Mutating a minibinder against Sebaldella phosphoglycerate mutase

The binder covers a patch of loops and short helical stretches on phosphoglycerate mutase from Sebaldella, a surface that mixes charged side chains with exposed hydrophobic ones. Structures and effects on binding are all computed here, and none comes from an experiment.

The target sequence, which may be one domain of the protein, is: MEKSECQNEPIFLYIVRHGKTVSNLEAKVHGWTDSPLSELGISQAKKVGEGIKDIVFNTAYSSDIKRAADTAGFILSANKNEKPVLQEVFGLREWNYGGYEGIDEVNMWVPLFEEKNMEFRLDRSNWEEFTALTTDREIADSIARNDPAKTAENYDDILKRAKEGVDFLIKDTAEKGGGNALVVSHGNIIPTILHLYIPDEYNGETVPNCSLTILKIENGKFSLEKVGDTSFIDN

The 76-residue starting binder is: MSRSNLKNPDFYYPALYYLLKAVEADPDSAEAESLLRALDELDDLDEDIVEQFADDPEFARRVLAVVAAYRARRAQ

In the starting model, the binder's first helix lies across the target's R17, K20, L25 to A27 and V106, while its N-terminal loop and second helix meet the target's L122 to R124. The loop after its third helix reaches the target's E39. Each round mutates the best design so far, called the reference, and is compared with it.

Round 1 makes Y17→M and E31→D. The binder's Y17, in the first helix, rests against the target's E26, and its E31, in the second, against the target's L122. The variant's engagement with the target likely fades sharply. No reliable bound arrangement emerges, so new contacts cannot be read. Losing the ring or shortening the acid could each remove packing.

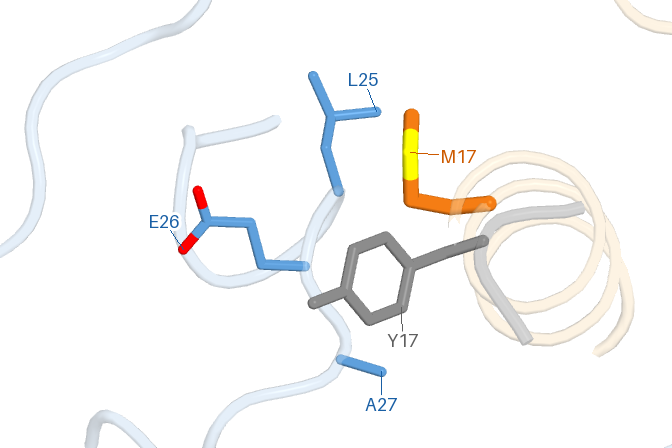
Y17→M near the target's L25, E26 and A27, with the old side chain gray, the new one orange and target residues blue. The close-ups each come from a single predicted structure, whose polar contacts are dashed; the discussion ignores those that don't recur across predictions.

Round 2 tries N8→T and D55→E, both in loops. N8 grazes the target's T206, and D55 lies against the target's E39, a like charge. With these mutations, the binder is expected to bind much less tightly, and its placement becomes uncertain. A longer acid might worsen the repulsion, but the threonine could equally be responsible.

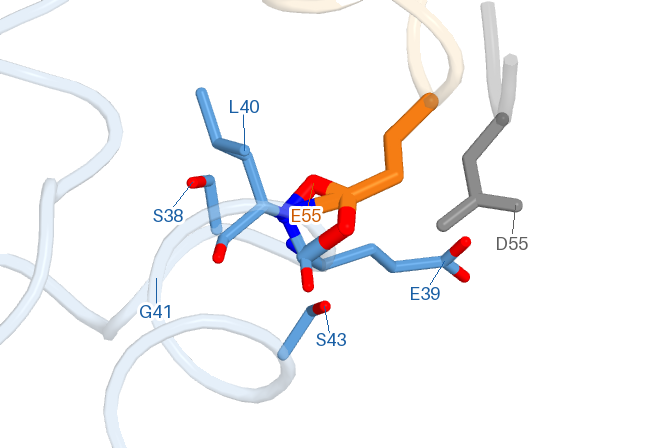
D55→E with the target's S38, E39 and L40.

Round 3 pairs Q52→D, in the third helix, with A54→P, in the following loop. Q52 only brushes the target's L40, and A54 has no lasting contact. This binder is likely tighter than the reference, and both mutations carry forward. D52 now packs against the target's L40 and P54 against its E39, while the binder's Y17 gains a hydrogen bond to the target's K28. Proline may stiffen the loop in a useful shape, though the credit cannot be divided.

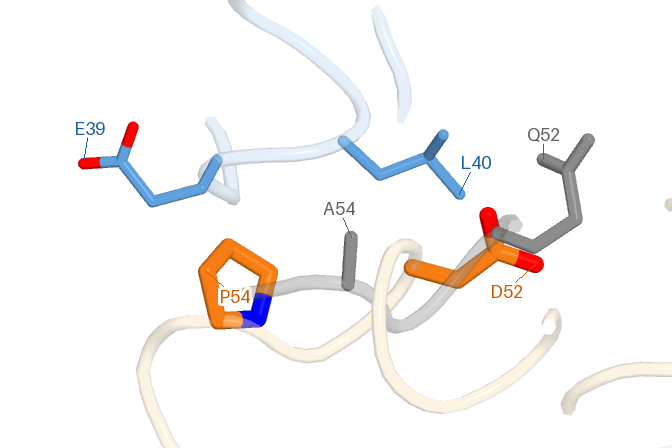
Q52→D and A54→P beside the target's E39 and L40.

Round 4 introduces F11→Y and S34→K. F11, in the first helix, sits against the target's R124 and W127, while S34, in the second, just reaches the target's D123. Engagement likely fades, so the reference stays. Y11 keeps both partners and adds a hydrogen bond to W127, and K34 makes no stable contact. An extra hydrogen bond need not help, perhaps because the hydroxyl must give up water to form it, though the lysine may be the cause instead.

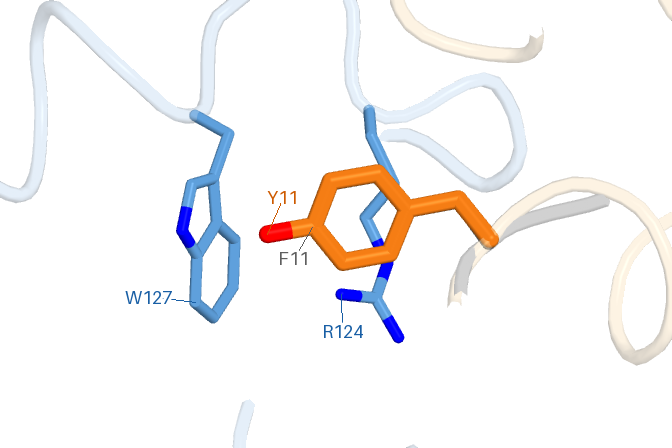
F11→Y against the target's R124 and W127.

Round 5 makes N5→E and D10→S. N5, in the N-terminal loop, shares a backbone hydrogen bond with the target's D123 and leans on its R124. D10, in the first helix, forms salt bridges with the target's R17 and K20. The variant is expected to bind far less tightly and has no dependable docked position. Serine cannot replace the charge that pairs with those basic residues, and the new glutamate may also be unwelcome near D123.

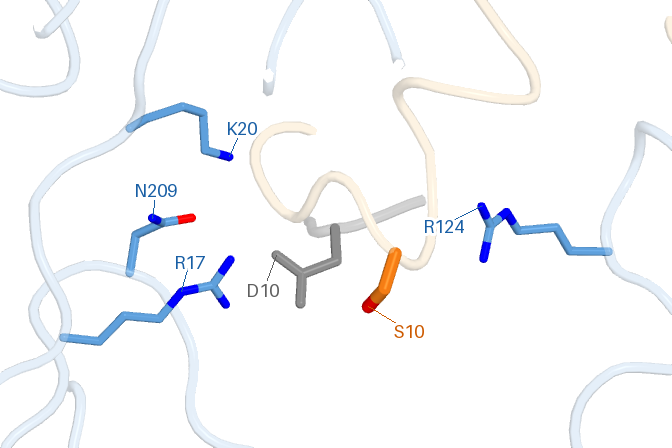
D10→S with the target's R17, K20, R124 and N209.

Round 6 combines D10→Q with Y17→K. D10 holds those salt bridges, and Y17 touches the target's E26 and hydrogen-bonds to its K28. The binder is likely much looser than the reference, and the model cannot place it with confidence. Glutamine is polar but uncharged, so it too forfeits the ion pairs. Lysine might pair with E26, but it removes the ring and brings positive charge near K28.

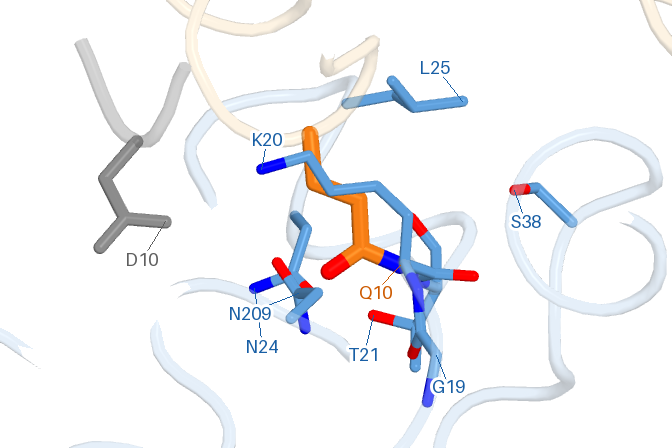
D10→Q near the target's K20, N24 and N209, with the variant laid onto the earlier design's pose.

Round 7 tests N5→P and A68→E. N5 contacts the target's D123 and R124, while A68, in the fourth helix, has no steady partner on the target. Engagement likely intensifies, and this variant becomes the reference. P5 still rests on R124, but the backbone hydrogen bond to D123 is gone, as is the bond from the binder's Y17 to the target's K28. E68 stays clear of the target. The contacts do not explain the gain, although proline may help by restraining the loop.

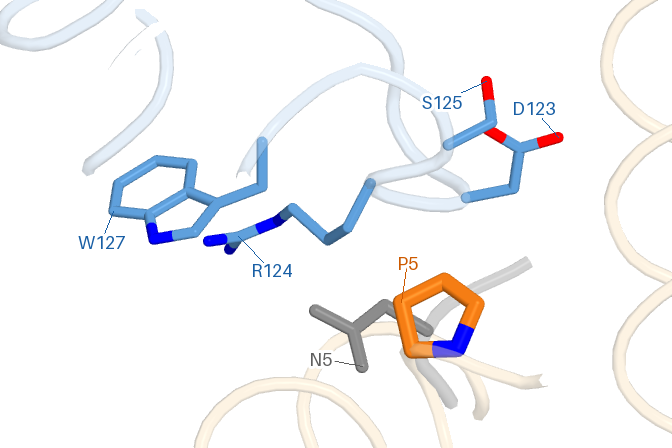
N5→P beside the target's D123, R124, S125 and W127.

Round 8 brings in L6→F and D52→F. L6, in the N-terminal loop, lies against the target's D123, and D52 only skims the target's L40 in the current model. The binder is expected to bind much less tightly, with no trustworthy placement. Either ring may be too bulky for its site, even where a neighboring leucine makes a hydrophobic partner look attractive.

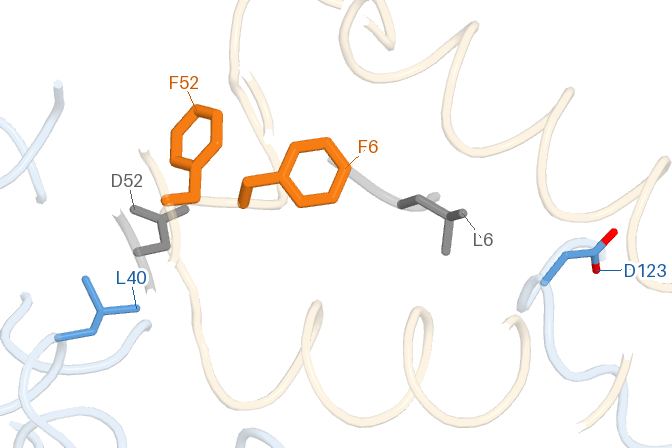
L6→F and D52→F near the target's D123 and L40, with the variant laid onto the earlier design's pose.

Round 9 makes P5→N, restoring the starting residue, and F11→N. Both old residues touch the target's R124, and F11 also meets its W127. The result is likely far looser than the reference. N5 hydrogen-bonds to the target's E128, and N11 bonds to and touches R124 but no longer reaches W127. The binder's M1 and S2 find new contacts, while its Y18 loses a hydrogen bond to the target's D104. The added polar contacts probably cannot replace aromatic packing, though removing the proline may also cost something.

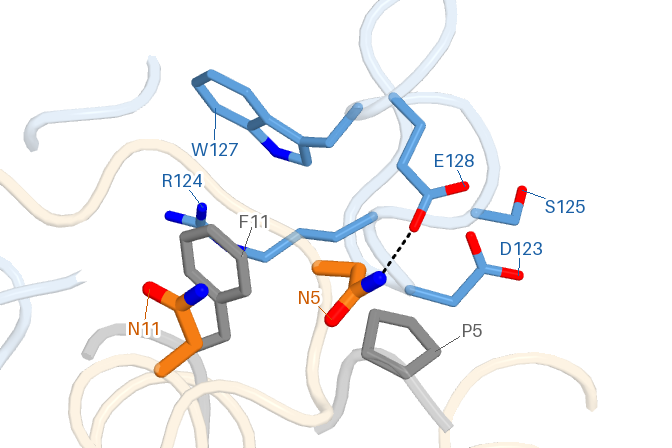
P5→N and F11→N with the target's R124, W127 and E128.

Round 10 tries Y17→F and E31→I. Y17 rests on the target's E26, and E31 now makes only glancing contact with the target's L122. Engagement likely fades sharply, and the bound arrangement is unresolved. Phenylalanine keeps the ring, so either the tyrosine hydroxyl matters or position 31 tolerates change poorly. As in round 1, the two positions change together and cannot be told apart.

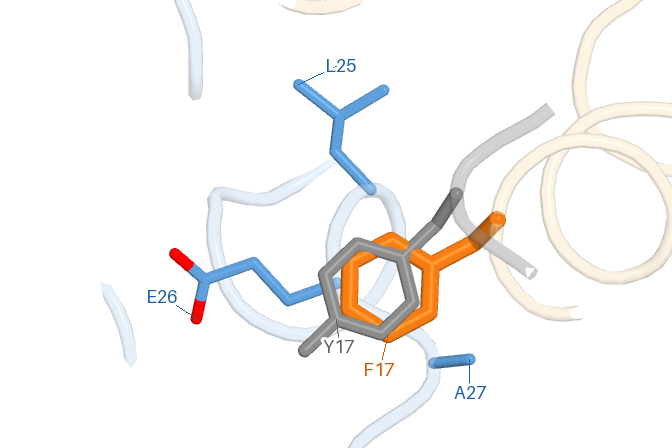
Y17→F beside the target's L25, E26 and A27.

Round 11 pairs V50→E, in the third helix, with F53→Y, just beyond it. V50 has no lasting target contact, and F53 grazes the target's L25. The binder is expected to bind more tightly, so both mutations join the reference. Neither residue's contacts change, but the binder's P9 gains a backbone hydrogen bond to the target's K20. The benefit may be indirect, through a small shift in how the first helix sits.

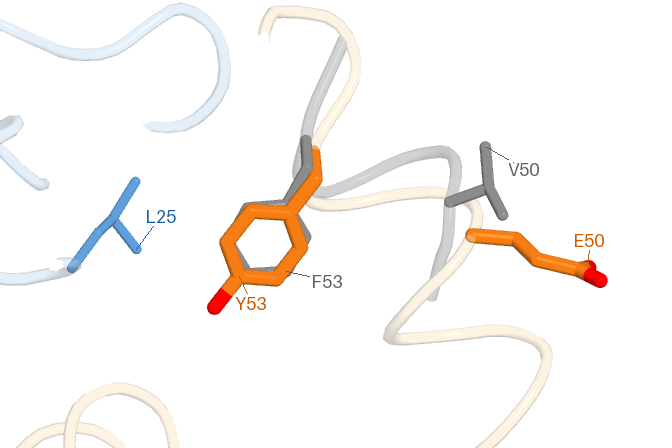
F53→Y and V50→E, shown with the target's L25.

Round 12 introduces N8→F and E31→A. The old residues only brush the target, at T206 and L122 respectively. This binder is likely much looser than the reference and cannot be positioned reliably. Such light contacts do not account for the loss. Both positions have appeared in earlier losing pairs, so they may help shape the binder itself.

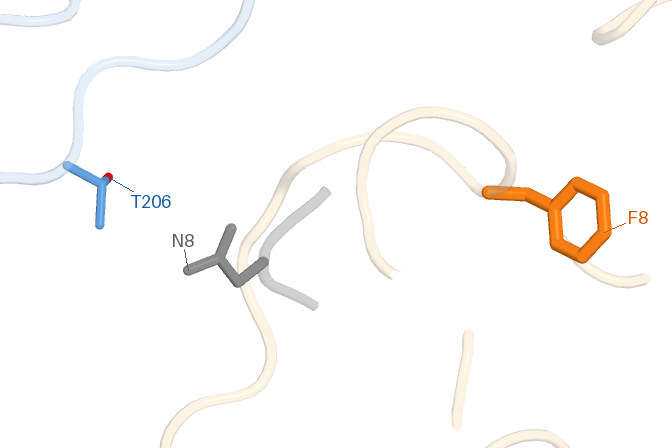
N8→F near the target's T206, with the variant laid onto the earlier design's pose.

Round 13 makes Y13→H and D52→Y. Y13, in the first helix, spans the target's K20, L25 and L40, and D52 also sits against L40. Engagement likely fades substantially. H13 keeps K20 and L25 but loses L40, which Y52 still touches, and the binder's D10 loses its salt bridge to K20. The smaller, more polar histidine probably fills this site less well, although the bulk of Y52 could also disturb it.

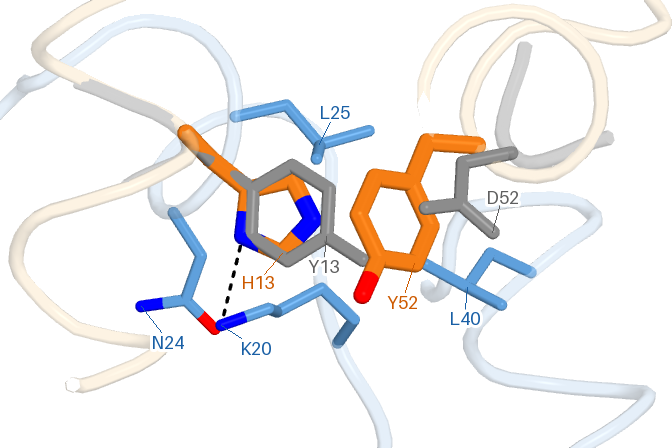
Y13→H and D52→Y among the target's K20, N24, L25 and L40.

Round 14 tests F11→L and P14→F, both in the first helix. F11 lies against the target's R124 and W127, and P14 against its A27. The variant is expected to bind far less tightly, and its position on the target is uncertain. Leucine lacks a flat aromatic face, and phenylalanine may not fit where compact proline approaches the alanine.

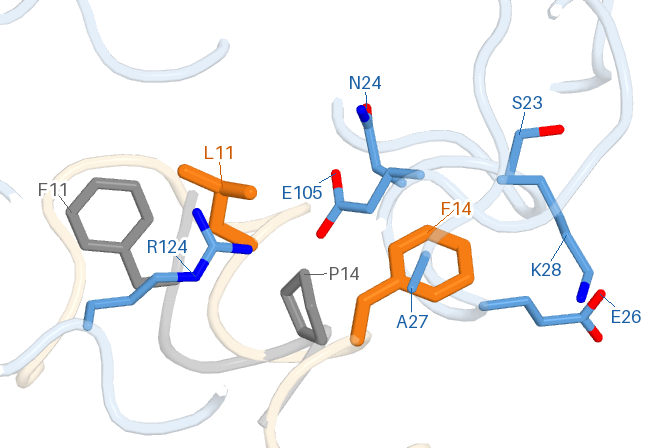
P14→F and F11→L near the target's A27, E105 and R124, with the variant laid onto the earlier design's pose.

Round 15 combines P5→E with L35→F. P5 leans on the target's R124, and L35, in the second helix, on the target's L122 and D123. The binder is likely far looser than the reference, and no convincing complex is predicted. Glutamate would free the loop and add negative charge near D123, while the ring may crowd the space that leucine fills.

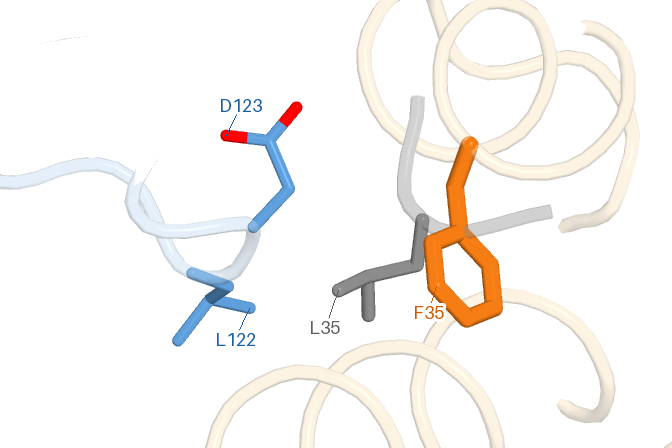
L35→F beside the target's L122 and D123.

Round 16 makes L6→H and D52→N. L6 touches the target's D123, and D52 its L40. Engagement likely fades sharply, again without a reliable placement. Asparagine is about the size of aspartate, so bulk cannot explain every loss involving position 52. Its charge may matter, or the accompanying mutations, here a polar ring in place of leucine, may be responsible.

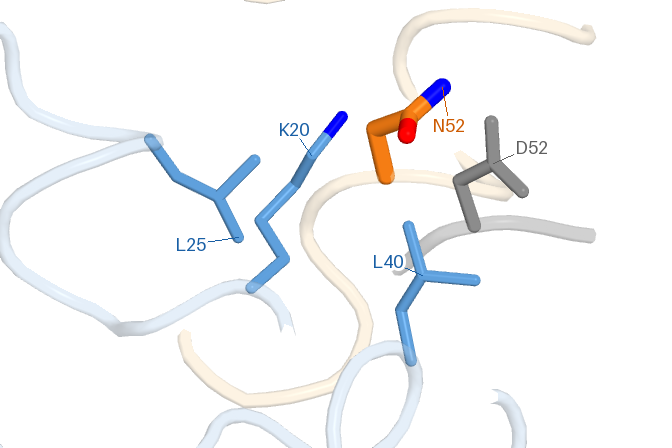
D52→N with the target's K20, L25 and L40.

The best design overall is the round 11 variant, which carries N5→P, V50→E, Q52→D, F53→Y, A54→P and A68→E. It is predicted to bind much more tightly than the starting binder, with a confidently modelled interface.

Its sequence is: MSRSPLKNPDFYYPALYYLLKAVEADPDSAEAESLLRALDELDDLDEDIEEDYPDDPEFARRVLAVVEAYRARRAQ

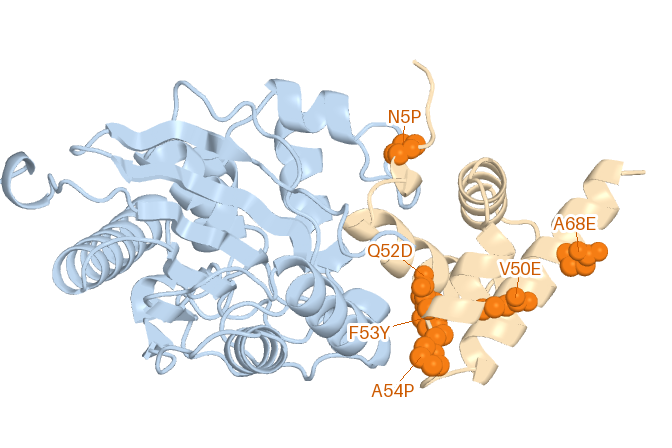
The whole final complex, with the target pale blue, the binder pale orange and side chains that differ from the start as orange spheres.

The predictions favor leaving the binder's first helix intact. It offers an acid, D10, to the target's R17 and K20, an aromatic ring, F11, to R124 and W127, and a large ring, Y13, to K20, L25 and L40. Compact P14 fits against the target's A27, and Y17 covers its E26. The binder's Y18, never mutated, packs among the target's A27, V106 and L122 and hydrogen-bonds to its D104. Leucines at binder positions 6 and 35 suit the stretch around the target's L122 and D123.

The predicted gains come from outside that helix, with prolines at binder positions 5 and 54 against the target's R124 and E39, and aspartate at 52 beside its L40. The predictions disfavor neutralizing the binder's D10, replacing its interface aromatics, putting rings at 6, 14, 35 or 52, and altering the lightly contacting N8 and E31. Because every mutation comes in a pair, these preferences are inferences that single mutations would need to confirm.